Nanobody substitutions against MJ0448

The surface the binder covers on MJ0448, an uncharacterized protein from Methanocaldococcus jannaschii, consists mostly of loops, with parts of helices and a short stretch of strand. It mixes aromatic, polar and charged side chains.

Target sequence: MIKILVDNTAYKKFFAQHGFSALIEINNKRILFDAGQNSITLRENLRLFNEKEGFDYIVLSHGHYDHCDGLKYVIENDLINGKVIAHKDAFLDKYAGNRYIGIDEEIKEYLLKKADLEIIEEPYKIDKDIIVSGYVPREYEYEMEEFQCIKDGKRVKDEVNDDMFLIAKGILITGCSHSGIINVVEYGKKLSEIKGVLGGFHLVGVSDNYLNRIVDYFKSQDFWIMPMHCTGFKALTKLSQLNNFVYGHVGKIIGI

Starting nanobody (VHH, 121 residues): QVQLVESGGGMVQPGGSLRLSCAASGFTFSDYAMSWVRRAPGKGPEWVSTISYSGGSTSYADSVKGRFTISRDNAKNTLYLQMNSLKPEDTALYYCARDEIDYFESGFDYWGQGTQVTVSS

Every structure and outcome here is computed, and nothing is measured. Numbering runs sequentially along each chain, not by an antibody scheme. Each mutant is compared with the parent, the best design so far. Substituted residues always belong to the binder.

1. CDR3 takes tryptophan in place of Asp102, aspartate in place of Tyr103 and tyrosine in place of Phe104. The parent has no reliable placement on the target, so its contacts are unknown. The predicted outcome is an equally poor complex. This mutant also lacks a dependable pose, and the parent stays.

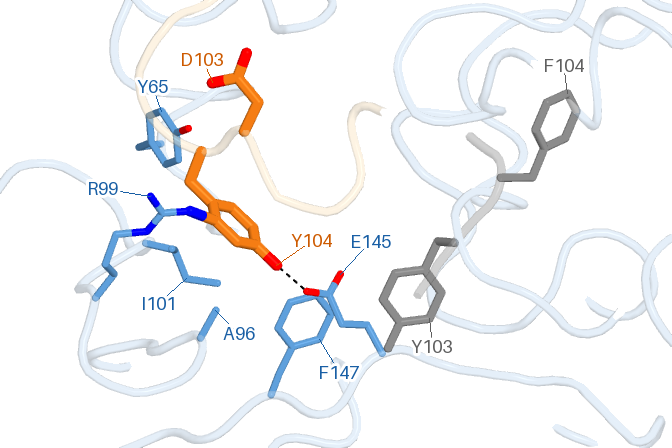
Asp103 and Tyr104 near target Tyr65, Arg99 and Phe147, with old side chains gray, new ones orange and target residues blue. The close-ups each come from a single predicted structure, whose polar contacts are dashed; some don't hold up in repeat predictions, and the text doesn't count them.

2. The mutant has glutamate in place of framework Lys65, threonine in place of Ile101 and tryptophan in place of Asp102, none with known contacts. Its computed standing matches the parent's. No contacts can be trusted, and the set is dropped.

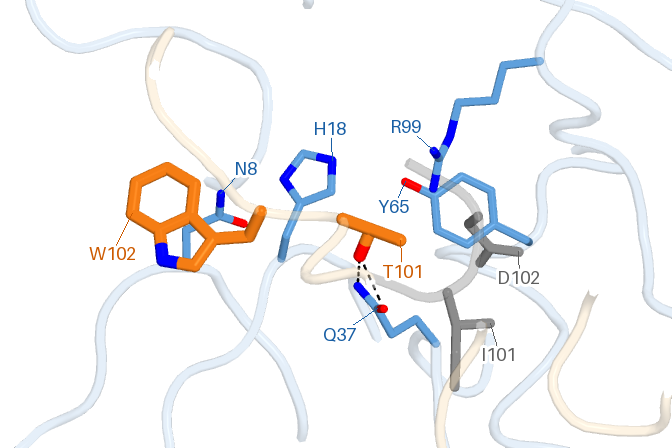
Thr101 and Trp102 with target His18, Gln37, Tyr65 and Arg99.

3. CDR1 takes glutamate in place of Thr28 and arginine in place of Ala33, again without known partners. When it comes to this pair, predicted binding stays where it was. The added charges are not enough to settle the binder.

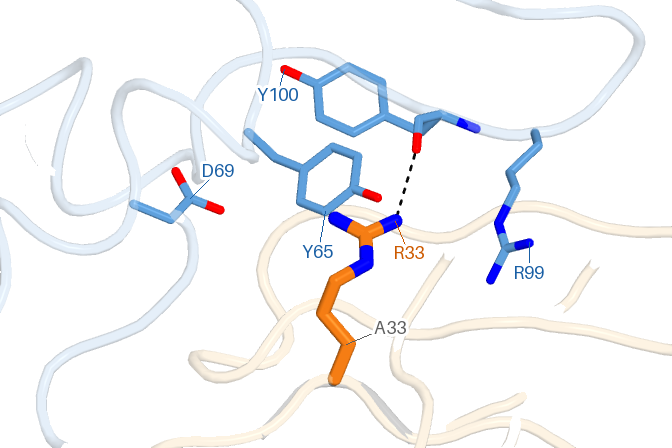
Arginine in place of Ala33, with target Tyr65, Asp69, Arg99 and Tyr100.

4. Methionine goes in place of Ile101 in CDR3, whose contacts are undefined. In this mutant, the modelled hold on the target is unchanged. Exchanging one hydrophobic side chain for another leaves the pose unresolved.

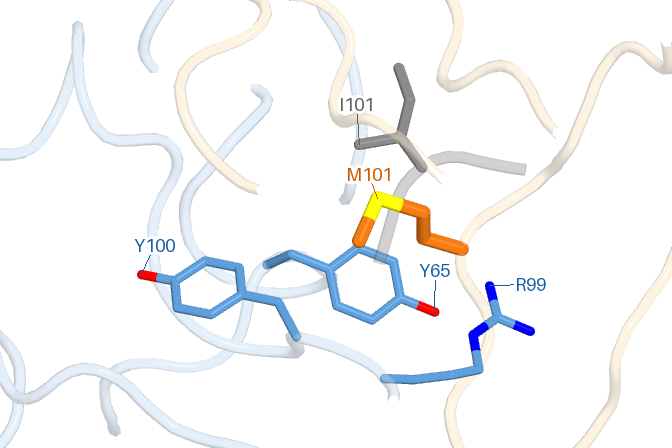
Methionine in place of Ile101, with target Tyr65, Arg99 and Tyr100.

5. Still on the starting design, CDR3 takes tyrosine in place of Asp102 and glycine in place of Tyr103. The predicted complex remains just as poor. Moving the ring along by one position yields no interface to interpret.

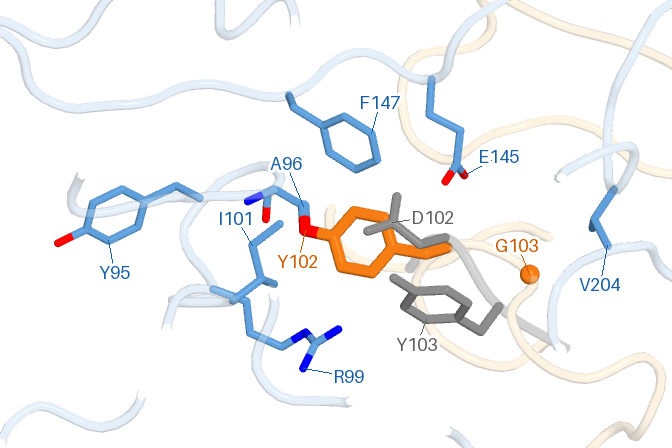
Tyr102 and Gly103 with target Tyr95, Arg99, Glu145 and Phe147.

6. The substitutions span all three CDRs: aspartate in place of Ser30, arginine in place of Ala33, tryptophan in place of Tyr53 and aspartate in place of Phe104. The old residues have no assignable contacts. This mutant is predicted to outperform the parent, and replaces it. Asp30 forms a salt bridge and a backbone hydrogen bond with target Lys72. Arg33 lies against target Tyr65 and hydrogen-bonds to the backbone of target Tyr100. Trp53 spreads over target Asp69, Lys72, Asp104, Glu106 and Ile107, hydrogen-bonding to that Asp104, while the binder's own Asp104 only grazes target Val204. A broad indole beside a charge pair plausibly anchors this polar patch, though no single substitution can be credited.

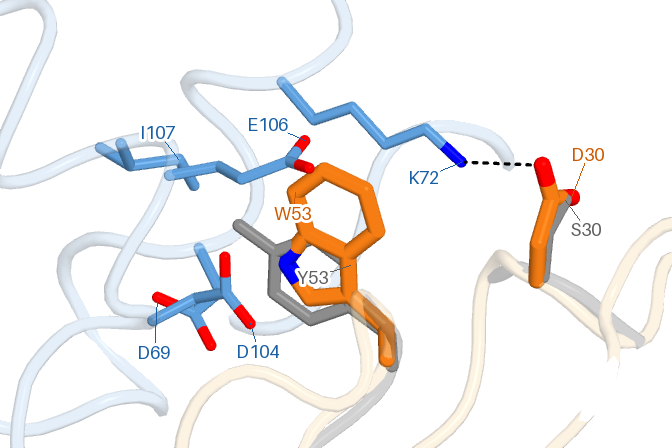
Trp53 and Asp30 with target Asp69, Lys72, Asp104, Glu106 and Ile107.

7. Tryptophan goes in place of Asp102, which rests against target His18. Here, predicted binding stays about where it was, and the parent is kept. Trp102 finds no lasting partner. Elsewhere, binder Thr28 and Tyr32 meet target Ile40, binder Ile101 meets target His18, and binder Lys65 loses its proximity to the like-charged target Arg155. These shifts apparently add up to little.

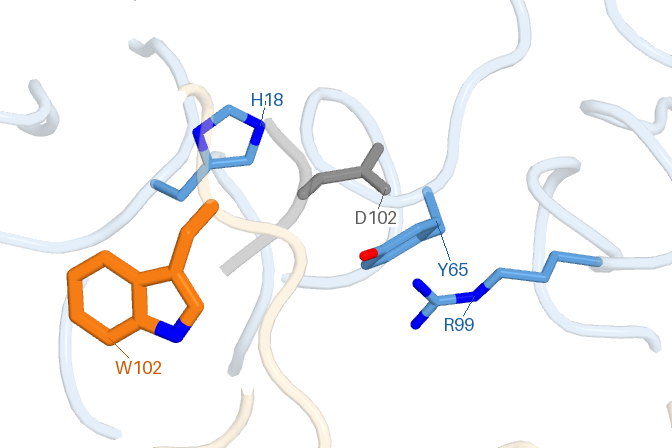
Tryptophan in place of Asp102, with target His18, Tyr65 and Arg99.

8. Threonine goes in place of Ile101, which brushes target Arg99, and tryptophan in place of Asp102, which contacts target His18. In this mutant, the modelled hold is essentially unchanged, so the parent stays. The Thr101 backbone hydrogen-bonds to target Tyr65, and Trp102 sits among target His18, His64, Tyr65, Asp66 and Ile101. Binder Asp31, Tyr32 and Tyr103 gain contacts with target Ser39, Ile40 and Arg99, respectively. The contacts do not explain the lack of improvement.

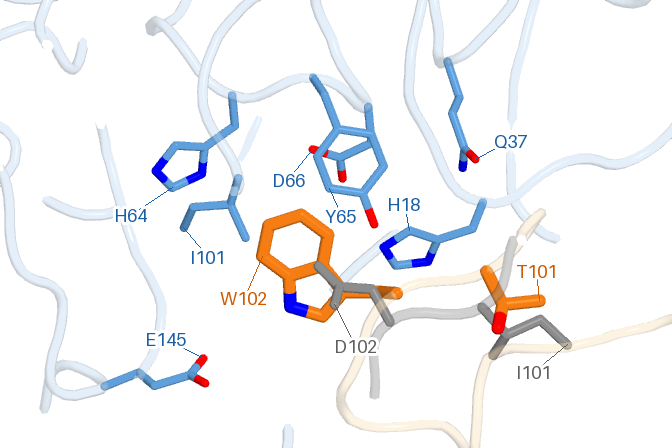
Thr101 and Trp102 with target His18, His64, Tyr65 and Asp66.

9. The mutant has phenylalanine in place of Trp53, glutamine in place of Asp99 and phenylalanine in place of Asp102. Trp53 covers the patch around target Lys72 and Asp104, Asp99 skims target Gln37, and Asp102 contacts target His18. The set is predicted to destabilize the complex and is dropped. No reliable pose remains. Phenylalanine is smaller than tryptophan and lacks its hydrogen-bond donor, which may matter at 53, but losing the two CDR3 acids could also contribute.

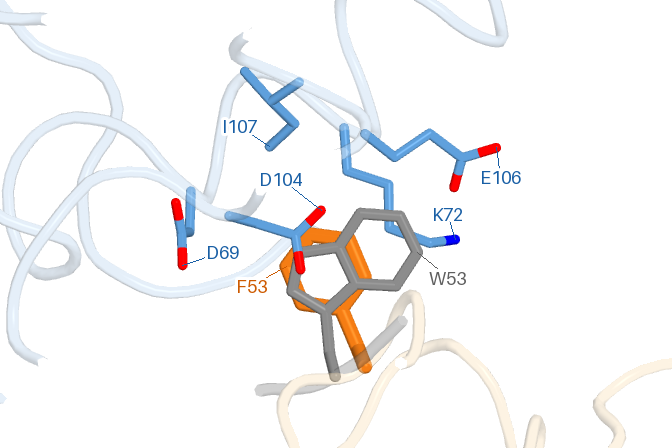
Phenylalanine in place of Trp53, with target Asp69, Lys72, Asp104, Glu106 and Ile107.

10. Glutamate goes in place of CDR1 Thr28, which has no persistent contact, and valine in place of CDR2 Thr50, which just reaches target Arg99. This pair outperforms the parent in the prediction and is carried forward. Glu28 lies against target Ile40 and forms a salt bridge with target Arg43, while Val50 lightly touches target Arg99 and Tyr100. Binder Asp31 and Ser59 gain hydrogen bonds to the target backbone at Ile40 and Asn98, respectively, and Ser59 also meets target Tyr95. The charge pair is a likely contributor, though valine's share is not separable. Glu28 brings no gain in mutant 3, suggesting that it needs an established pose.

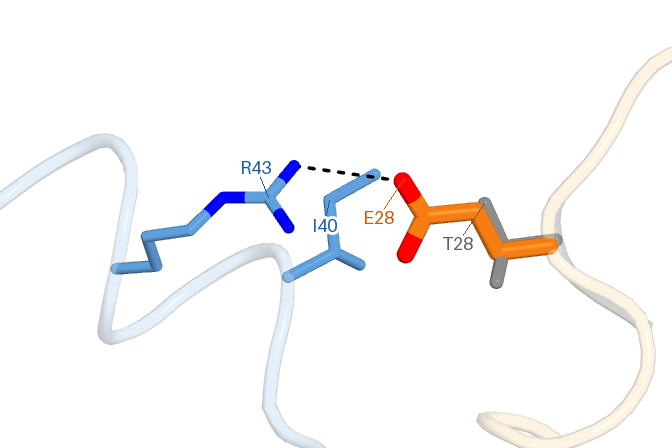
Glutamate in place of Thr28, with target Ile40 and Arg43.

11. CDR3 takes threonine in place of Ile101, tryptophan in place of Asp102 and serine in place of Glu105. In this parent, binder Ile101 contacts target Tyr65 and Ile101, with a backbone hydrogen bond to the tyrosine; Asp102 grazes target His18, and Glu105 has no steady partner. With these three, predicted binding gets better, and the mutant becomes the parent. Thr101 touches and hydrogen-bonds to target His18, and its backbone bonds to target Arg99. Trp102 nestles among target Tyr65, Asp66, Ala96, Ile101 and Phe147 and hydrogen-bonds to target Glu145, a setting suited to a large ring with an NH group. Binder Glu100 gains contact with target His18, and binder Asp31 with target Asn38. Ser105 stays unengaged. Since Thr101 and Trp102 bring no gain in mutant 8, the benefit may depend on the newer parent or on removing the charge at 105.

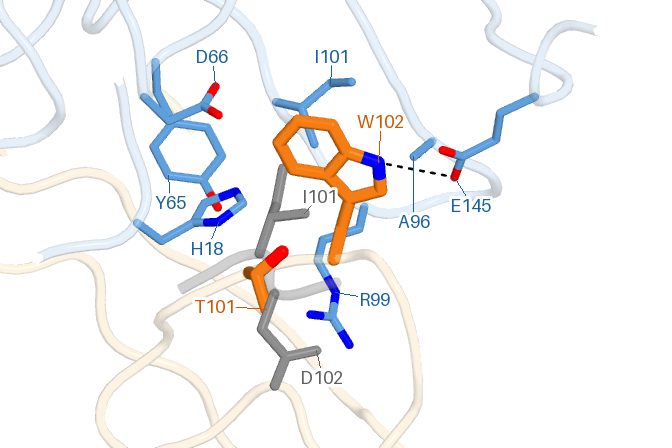
Thr101 and Trp102 with target His18, Tyr65, Ala96, Arg99 and Glu145.

12. Glutamate goes in place of framework Lys65, which makes no consistent target contact. In this mutant, the expected hold is about the same, and lysine is retained. Glu65 is equally unengaged, probably why the charge reversal matters little.

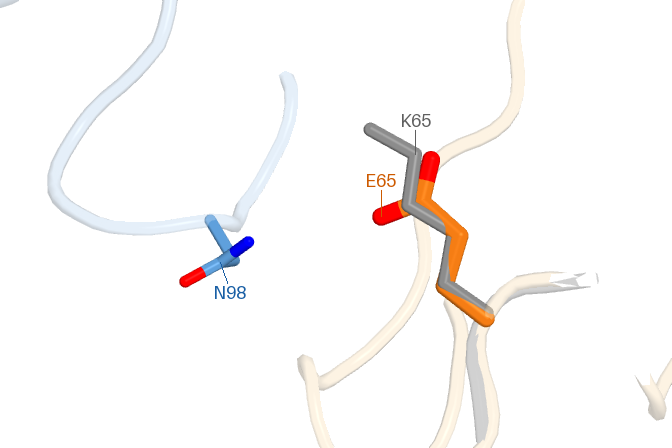
Glutamate in place of Lys65, with target Asn98.

13. The mutant has glutamate in place of Asp30, histidine in place of Ser52 and aspartate in place of Thr101. Asp30 pairs with target Lys72, Ser52 in CDR2 hydrogen-bonds to target Asp104, and Thr101 bonds to target His18 and Arg99. The predicted outcome is a greatly destabilized complex, and the parent stays. The binder loses its defined placement. A longer acid at 30, a bulky ring at 52 or a new charge at 101 could each disturb closely fitted polar contacts.

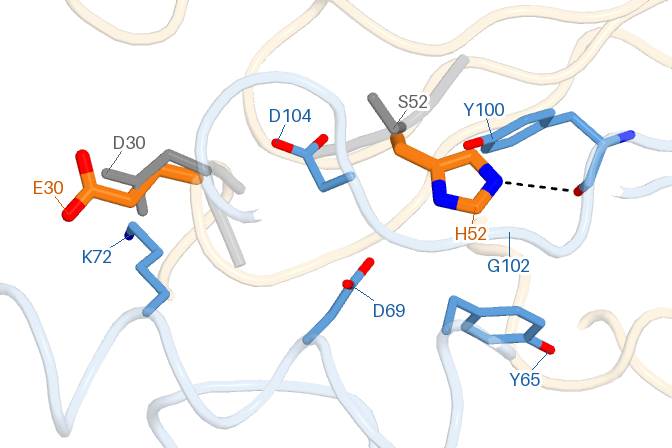
His52 and Glu30 with target Asp69, Lys72, Tyr100 and Asp104.

14. Glutamate goes in place of Trp53, which covers target Asp69, Lys72, Asp104, Glu106 and Ile107, and glutamine in place of CDR3 Phe108, which leans on target Arg99. This mutant is predicted to underperform the parent by a wide margin and is dropped. No trustworthy pose survives. Two aromatic surfaces are removed, and glutamate at 53 would face three target acids, so lost packing and repulsion are both plausible causes.

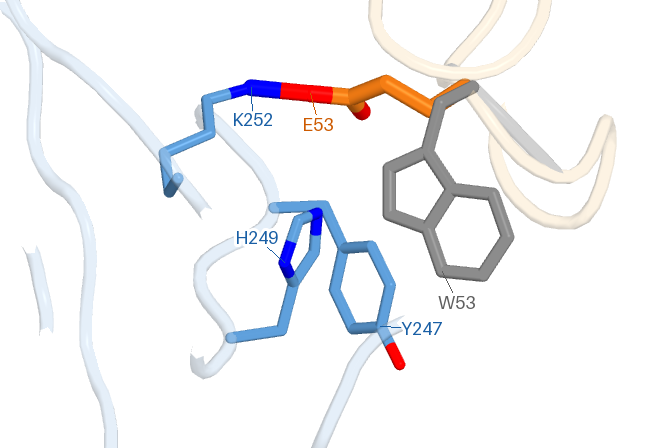
Glutamate in place of Trp53, with target Tyr247, His249 and Lys252 and the old binder laid onto the new pose.

The best design is mutant 11, which also carries the substitutions of mutants 6 and 10. It is predicted to bind far better than the start, with moderate confidence in the modelled interface.

Final sequence: QVQLVESGGGMVQPGGSLRLSCAASGFEFDDYRMSWVRRAPGKGPEWVSVISWSGGSTSYADSVKGRFTISRDNAKNTLYLQMNSLKPEDTALYYCARDETWYDSSGFDYWGQGTQVTVSS

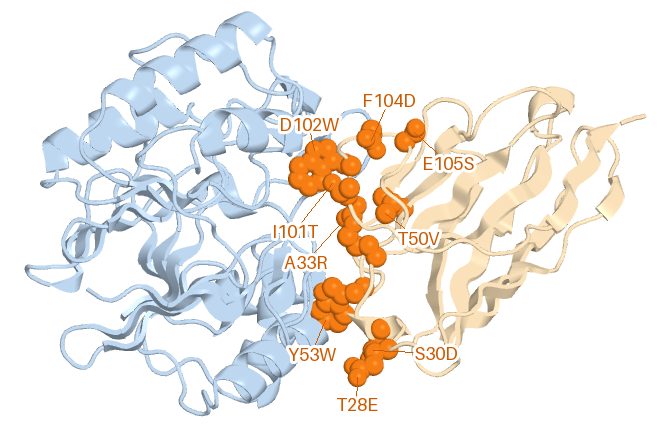
The final complex, with the target pale blue, the binder pale orange and side chains that differ from the start as orange spheres.

Against this target, the predictions favor an acidic CDR1: Glu28 facing target Arg43, and Asp30 and Asp31 facing target Lys72, with Arg33 lying on target Tyr65. In CDR2 they favor tryptophan at 53, flanked by small serines at 52 and 54 that hydrogen-bond to target Asp104. In CDR3 they favor Glu100 and a small, neutral Thr101 at target His18, and tryptophan at 102 reaching target Tyr65, Phe147 and Glu145. Target Arg99 is met by a salt bridge from Asp99 and by packing from Trp47, Val50 and Phe108.

Charge reversal at binder position 65 offers no predicted gain. The changes to avoid, each seen only in combination, are a smaller ring or an acid at 53, a longer acid at 30, bulk at 52, an acid at 101, and loss of the acid at 99 or the ring at 108.